# Editing a minibinder against a gammaproteobacterial copper chaperone

The surface covered by this 94-residue minibinder comprises one face of a helix, the neighbouring strands and their adjoining loops on a copper chaperone from Gammaproteobacteria. It presents a mixture of nonpolar side chains, charged groups and exposed backbone.

Target sequence: MLFTTTHPITRTMAADIVDAVHQYDPEAIVRAEFAGQNVLIDGDITVAQARAALVQAQCGPVELKDAGVPLHIQGGNTCCGQCS

Starting binder sequence: SLFSKLNRSTIMRALDYAAKVAKAAGSPPSYEEYIDLFADYLKDNEGFSDEALALIRERLREALDKLHKKYPDDSMDYILSVIMSAAMRLMRAQ

In silico complex, binder last:
């Protein structure tokens, strides 16, 4: 999932985001654009949980730009008919 | 504890070192080189063992390989943020 923040992301803010996201999924990877406004969260976390984590990290208002691809939730990248 | 010195402050100092060295180099290093800079700081300045550093390098590489495959981008700011996230994940796993 990709969010945009209202304010540029500091390294401290990015660390706070990581801490908050890891409360929901300790295996998640966060890619925050330092001095930018883009936060990418890759993990087993809902949009609602990610938004709560960003609020906890005091990011201010955030906007969801891309929820990510839900296909890997159900194996939606099935191409070869392996399931049947 | 193998990662007792791996805490938020140590991670932030290692990231600052890697960013400073990469900026002075004048061209962006590969993410492998950022991993090396991060690990060199921990070895030389924080006294991490070779065993701890081998695990740290492995975890950082795994995270960067995954994200780079999914979202190819070689900017320093993105690479360092992924290193931060992966190091903090390892910090919690101890």
């Amino acid at each position: 999932m990709l969010f945009t923040t209202t304010h540029p992301i500091t390294r401290t803010m990015a660390a706070d985001i990581v801490d908050a996201v890891h409360q929901y999924d300790p295996e998640a990877i966060v890619r925050a654009e330092f001095a930018g406004q883009n936060v990418l969260i890759d993990g087993d976390i809902t949009v609602a949980q990610a938004r709560a984590a960003l609020v906890q990290a005091q990011c201010g208002p955030v906007e969801l730009k891309d929820a990510g691809v839900p296909l890997h939730i159900q194996g939606g990248n099935t191409c070869c008919g392996q399931c049947s | 504890s193998l990662f007792s010195k791996l805490n938020r402050s140590t991670i932030m100092r290692a990231l600052d070192y890697a960013a400073k060295v990469a900026k002075a180099a004048g061209s962006p290093p590969s993410y492998e080189e950022y991993i090396d800079l991060f690990a060199d700081y921990l070895k030389d300045n924080e006294g991490f063992s070779d065993e701890a550093l081998a695990l740290i390098r492995e975890r950082l590489r795994e995270a960067l390989d995954k994200l780079h495959k999914k979202y190819p981008d070689d900017s320093m700011d993105y690479i360092l943020s992924v290193i931060m996230s992966a190091a903090m994940r390892l910090m919690r796993a101890q």

Every structure and outcome described here comes from computation, and none from experiment. Each variant is made from, and compared with, the baseline: the best design so far, initially the starting binder.

## Lysine 70 to histidine and serine 81 to leucine

This variant's predicted grip on the target is far looser than before. In the baseline, Lys70 on the binder's third helix forms a salt bridge with target Asp42, while Ser81 on its fourth hydrogen-bonds to the backbone of target Ala32. Histidine is mostly neutral and a leucine side chain cannot hydrogen-bond, but the variant cannot be placed reliably and either edit could be responsible.

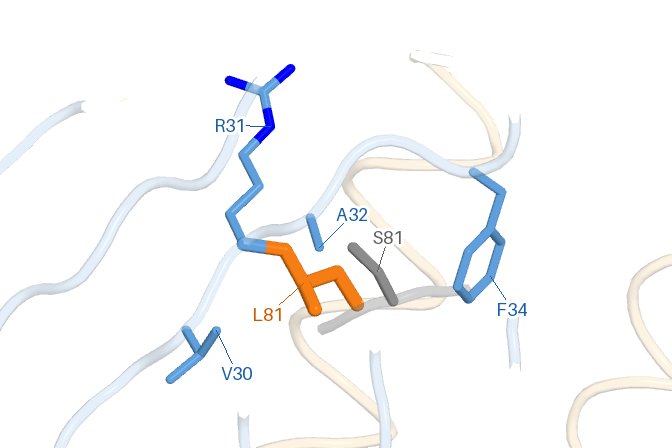
Serine 81 to leucine, with the old side chain in gray, the new in orange, and target residues, including Arg31, Ala32 and Phe34, in blue. Here and below, any dashes link polar atoms that lie close in one sampled model; a bond that most other predictions lack is treated as absent in the text.

## Alanine 63 to glycine and serine 81 to alanine

With these edits, the modelled association seems to deteriorate sharply, leaving no dependable structure of the complex. Binder Ala63 only grazes target Ile29, though glycine may destabilize the third helix. Alanine at 81 lacks the hydroxyl that reaches the target backbone.

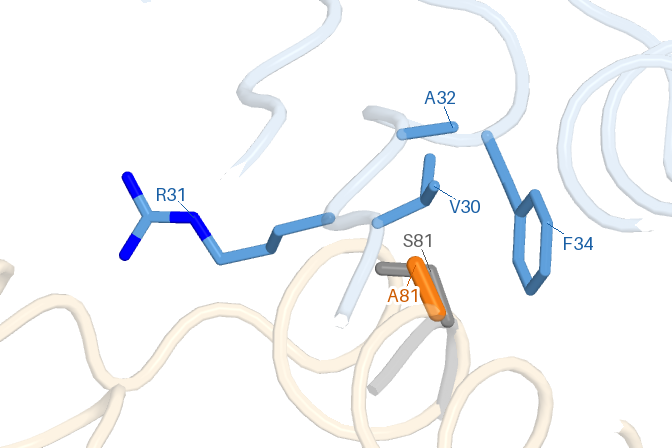
Serine 81 to alanine, overlaid on the baseline pose, beside target Arg31, Ala32 and Phe34.

## Serine 85 to proline

Predicted affinity for serine 85 to proline is severely compromised. Binder Ser85 lies against target Ile29 and hydrogen-bonds to the backbone of target Val30. The variant's placement is uncertain, but proline lacks the hydroxyl and probably distorts the fourth helix.

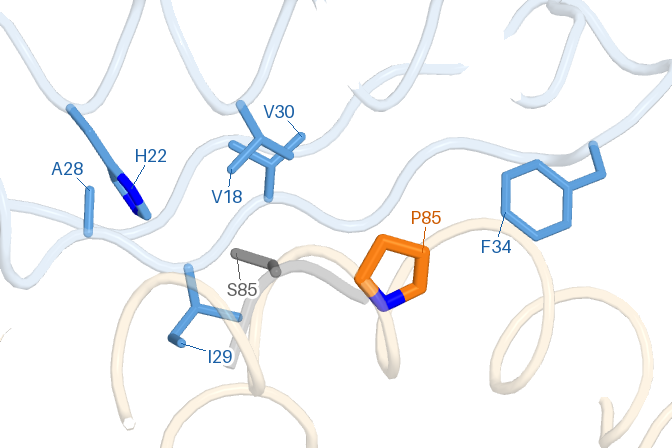
Serine 85 to proline, overlaid on the baseline pose, near target Ile29 and Val30.

## Serine 81 to arginine and methionine 84 to arginine

In this binder, the two arginines are predicted to reduce binding greatly. Binder Met84 ordinarily nestles among target Arg11, Ala14, Ala15 and Phe34. No trustworthy complex emerges, plausibly because long cationic side chains suit neither this largely nonpolar site nor the close backbone approach of binder Ser81.

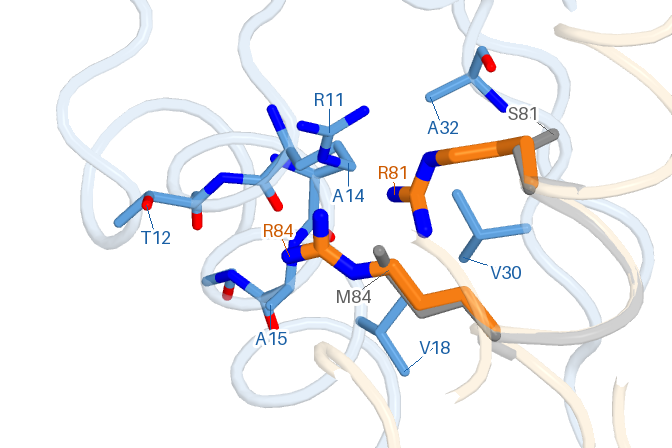
Serine 81 and methionine 84 to arginine, overlaid on the baseline pose, near target Arg11, Ala15 and Ala32.

## Alanine 86 to tyrosine

The alanine 86 to tyrosine variant has a looser computed grip. On the fourth helix, the ring rests against target Ile29, which alanine scarcely reaches. However, binder Arg92 loses its hydrogen bond to target His22 and its packing against target Asp19, which may outweigh the gain.

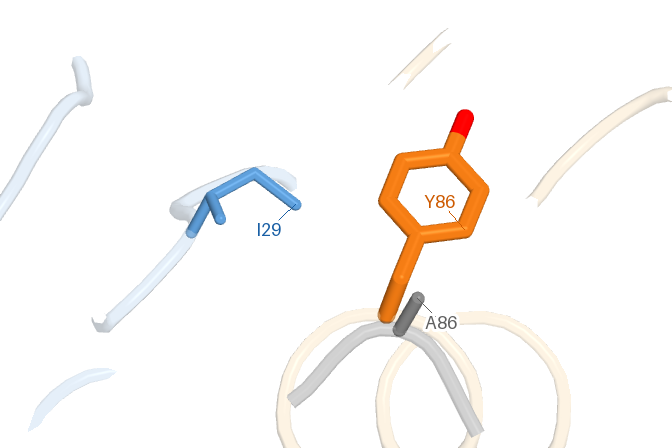
Alanine 86 to tyrosine beside target Ile29.

## Methionine 88 to tyrosine and arginine 89 to tryptophan

With this pair, the predicted association deteriorates steeply. In the baseline, binder Met88 covers target Ala15 and Val18, and binder Arg89 hydrogen-bonds to the backbone of target Glu27. Rigid rings may fit poorly where flexible chains lie, although the variant's position is too uncertain to confirm this.

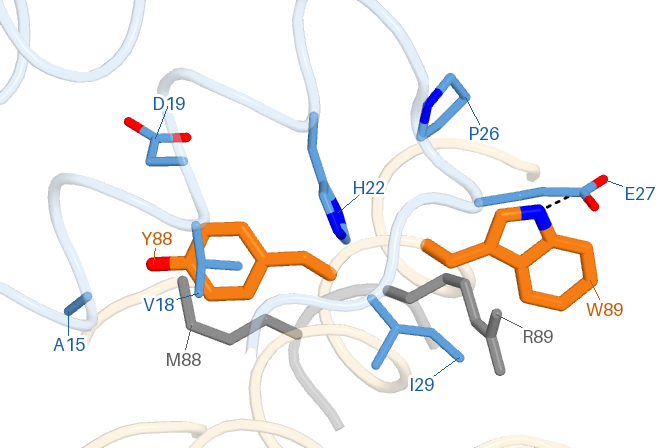
Methionine 88 to tyrosine and arginine 89 to tryptophan near target Ala15, Val18 and Glu27.

## Aspartate 77 to phenylalanine

Computed affinity for aspartate 77 to phenylalanine is compromised. Both side chains, early in the fourth helix, contact target Phe34, so the ring finds no new partner. Binder Arg89 gains contact with target His22 while binder Met84 loses target Arg11, an exchange that does not clearly explain the decline.

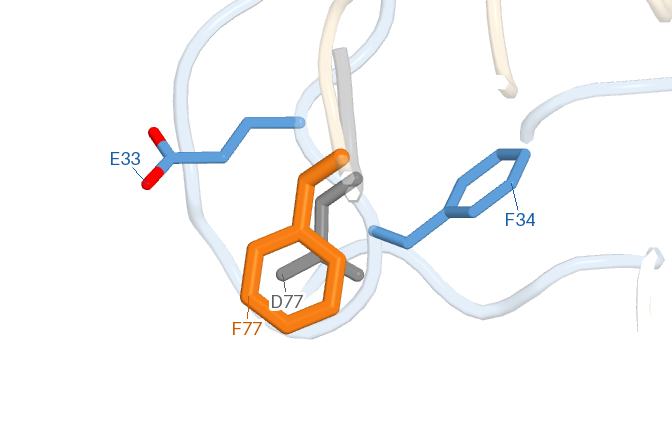
Aspartate 77 to phenylalanine beside target Glu33 and Phe34.

## Leucine 67 to alanine

In this binder, leucine 67 to alanine reduces predicted binding. Leucine extends from the third helix to target Ile29 and Asp42, whereas alanine merely brushes target Arg31. The salt bridge from binder Lys66 to target Asp42 and the hydrogen bond from binder Arg92 to target His22 also disappear, so the cost may be partly indirect.

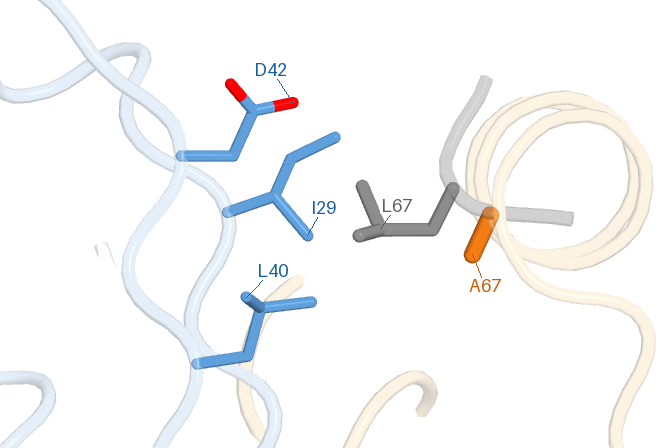
Leucine 67 to alanine near target Ile29, Leu40 and Asp42.

## Leucine 80 to isoleucine and serine 81 to alanine

This variant's modelled grip is looser than the baseline's. Isoleucine preserves leucine's contact with target Phe34. Alanine still meets target Arg31 and Phe34 but gives up the hydrogen bond to target Ala32, a plausible cause that this pairing cannot isolate.

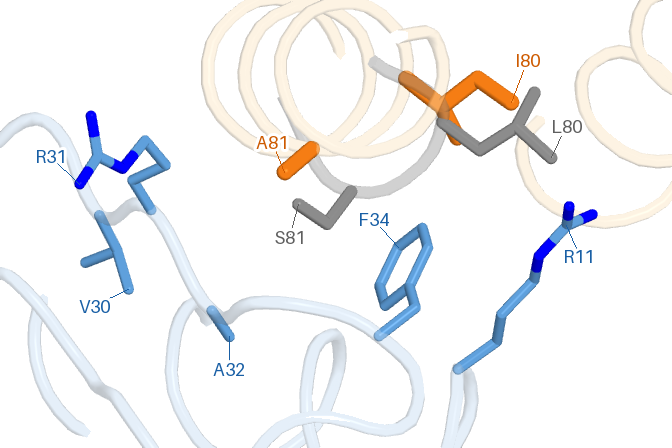
Leucine 80 to isoleucine and serine 81 to alanine near target Arg31, Ala32 and Phe34.

## Methionine 88 to serine

With methionine 88 to serine, the computed association deteriorates drastically, and no credible arrangement is found. Serine is probably too short and polar to cover Ala15 and Val18 on the target helix as methionine does.

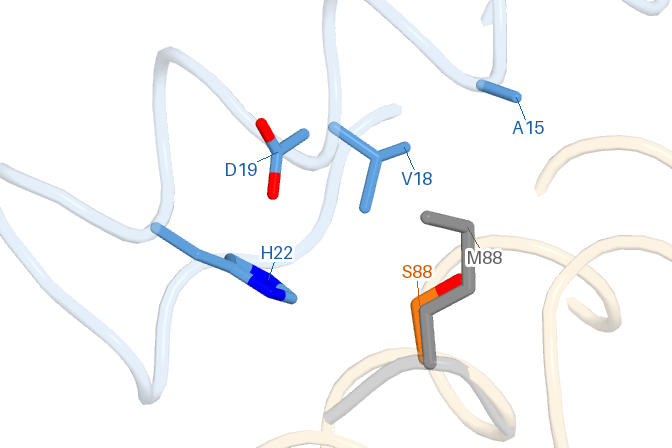
Methionine 88 to serine opposite target Ala15 and Val18.

## Tyrosine 71 to arginine and valine 82 to tryptophan

Expected affinity for this pair is compromised. Arginine, in a binder loop, keeps tyrosine's contact with target Leu40 but brings positive charge near target Arg31, which tryptophan touches just as valine does. Repulsion may contribute, as may the lost salt bridge between binder Lys66 and target Asp42.

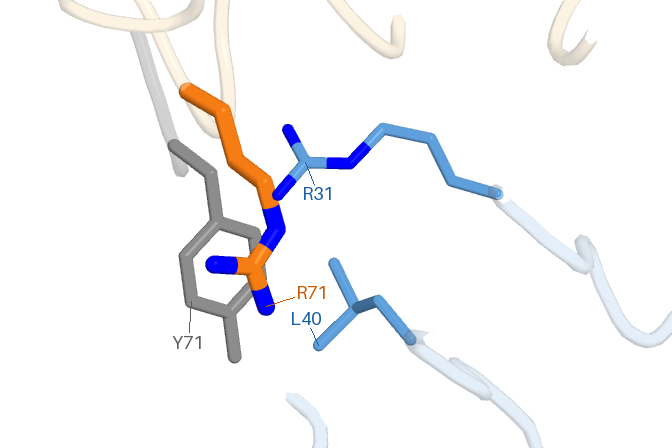
Tyrosine 71 to arginine near target Arg31 and Leu40.

## Serine 81 to alanine

On its own, serine 81 to alanine reduces modelled binding. The hydrogen bond to target Ala32 is lost, as is the packing of binder Met84 on target Arg11 and of binder Arg92 on target Asp19. The variant with isoleucine at 80 shows the same losses, so removing the hydroxyl seems sufficient to explain it. The steeper fall with glycine at 63 suggests that glycine adds its own cost.

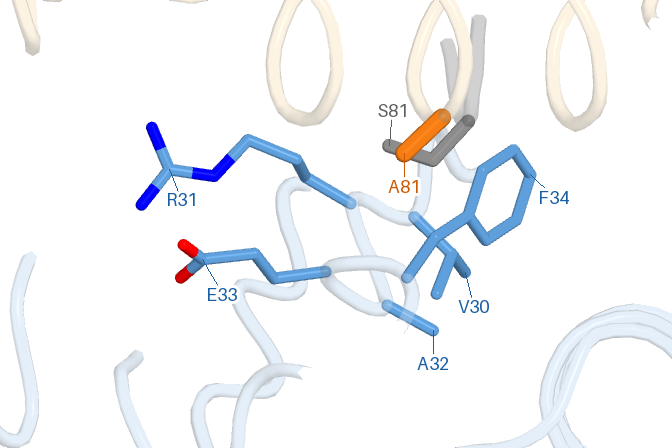
Serine 81 to alanine beside target Arg31, Ala32 and Phe34.

## Methionine 12 to asparagine and tyrosine 78 to glutamate

This variant's predicted grip is about as tight as before. On the first helix, asparagine replaces methionine's packing against target Arg11 with hydrogen bonds. On the fourth, glutamate retains tyrosine's contacts with target Arg31 and Glu33, forming a salt bridge with the former while approaching the like charge of the latter. These effects may cancel, and the starting binder remains the baseline.

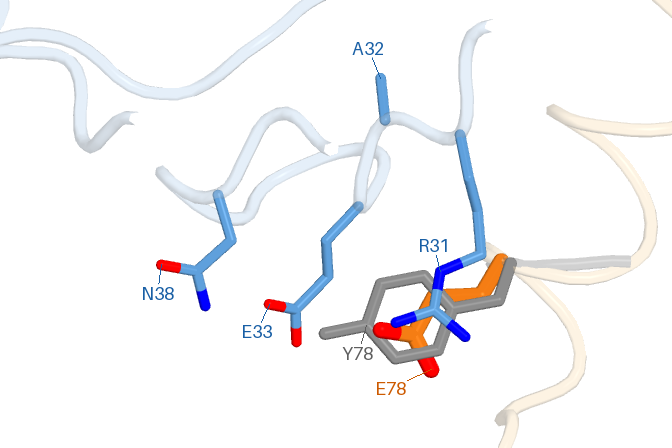
Tyrosine 78 to glutamate near target Arg31 and Glu33.

## Methionine 84 to lysine

With methionine 84 to lysine, the modelled association seems to deteriorate severely, and the binder has no reliable placement. Lysine resembles methionine in length and flexibility, so the likely problem is its charge, which would sit against target Ala14, Ala15 and Phe34 and near target Arg11.

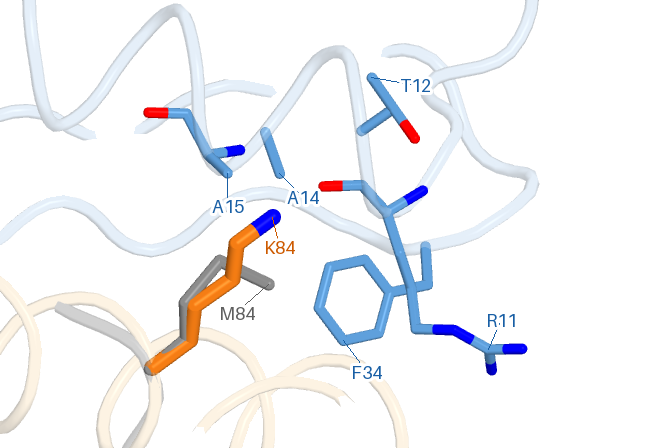
Methionine 84 to lysine, overlaid on the baseline pose, among target Arg11, Ala14, Ala15 and Phe34.

## Tyrosine 78 to serine

Predicted affinity for tyrosine 78 to serine is improved, and this variant becomes the baseline. Serine keeps the contact with target Arg31 and releases target Glu33, while binder Leu67 gains target Leu40. Removing the ring may let the binder settle better against the strands. The contacts are an incomplete explanation, since binder Arg92 loses its hydrogen bond to target His22 and binder Asp73 nears the like-charged target Glu33.

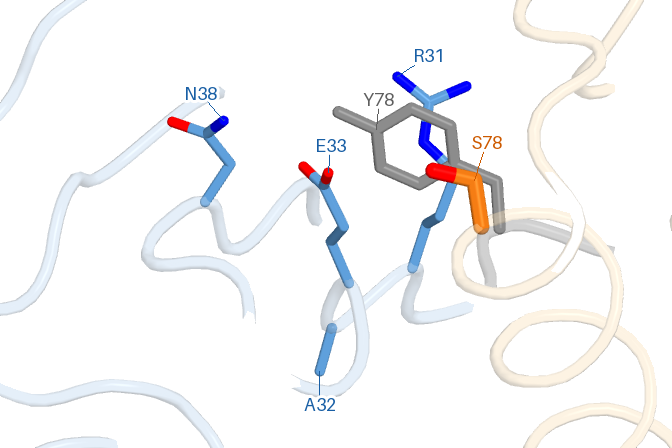
Tyrosine 78 to serine near target Arg31 and Glu33.

## Leucine 67 to valine and serine 78 to glycine

In the new baseline, these edits boost predicted binding, and both are carried forward. Valine only skims target Ile29 and Arg31, where leucine lies against target Ile29, Leu40 and Asp42, and glycine retains little of serine's contact with target Arg31. That arginine now packs against binder Tyr71, in place of a backbone hydrogen bond, and forms a salt bridge with binder Asp74. Reduced bulk may allow this engagement with the loop, though neither edit can be credited alone.

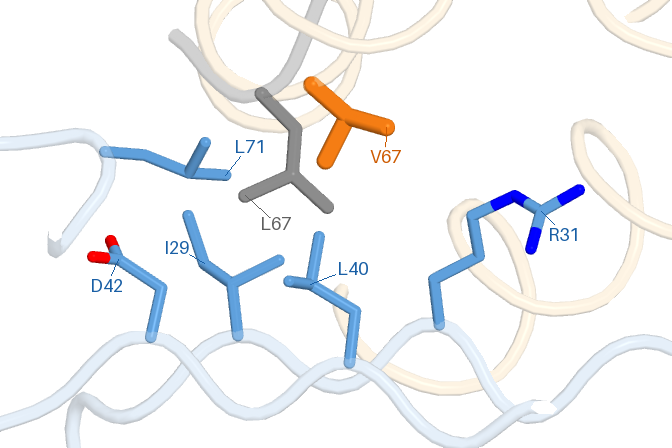
Leucine 67 to valine near target Ile29, Arg31, Leu40 and Asp42.

## What the target favors in a binder

The best design overall carries leucine 67 to valine and tyrosine 78 to glycine. Its interface is modelled with confidence, and its predicted binding is far better than the starting binder's.

Final binder sequence: SLFSKLNRSTIMRALDYAAKVAKAAGSPPSYEEYIDLFADYLKDNEGFSDEALALIRERLREALDKVHKKYPDDSMDGILSVIMSAAMRLMRAQ

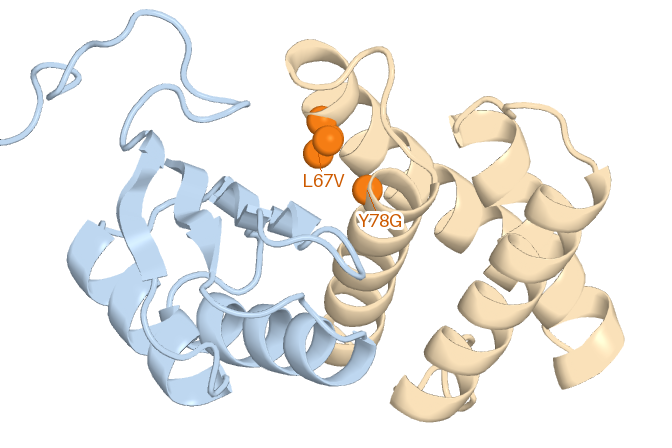
The final complex, with the target in pale blue, the binder in pale orange and the changed positions, 67 and 78, as orange spheres.

The predictions favor an interface carried by the binder's fourth helix. Ser81 and Ser85 offer small hydroxyl-bearing side chains to the backbone of target Ala32 and Val30, although only at 81 is the hydroxyl tested in isolation. Met84 and Met88 supply flexible, nonpolar cover for target Ala14, Ala15, Val18 and Phe34. Complementary charges surround this core: binder Arg8 and Arg92 meet target Asp19, binder Asp16 meets target Arg11, and binder Asp74 meets target Arg31.

Near target Arg31, the models prefer a small residue at binder position 78. Valine at 67 is accepted alongside glycine at 78, whereas alanine at 67 is disfavored in the starting binder. The predictions also argue against positive charge at 84, a short polar residue at 88, proline at 85, and aromatic rings at 77 or 86. Evidence from paired edits alone adds caution about glycine at 63, arginine at 71 and aromatic bulk at 82, 88 or 89.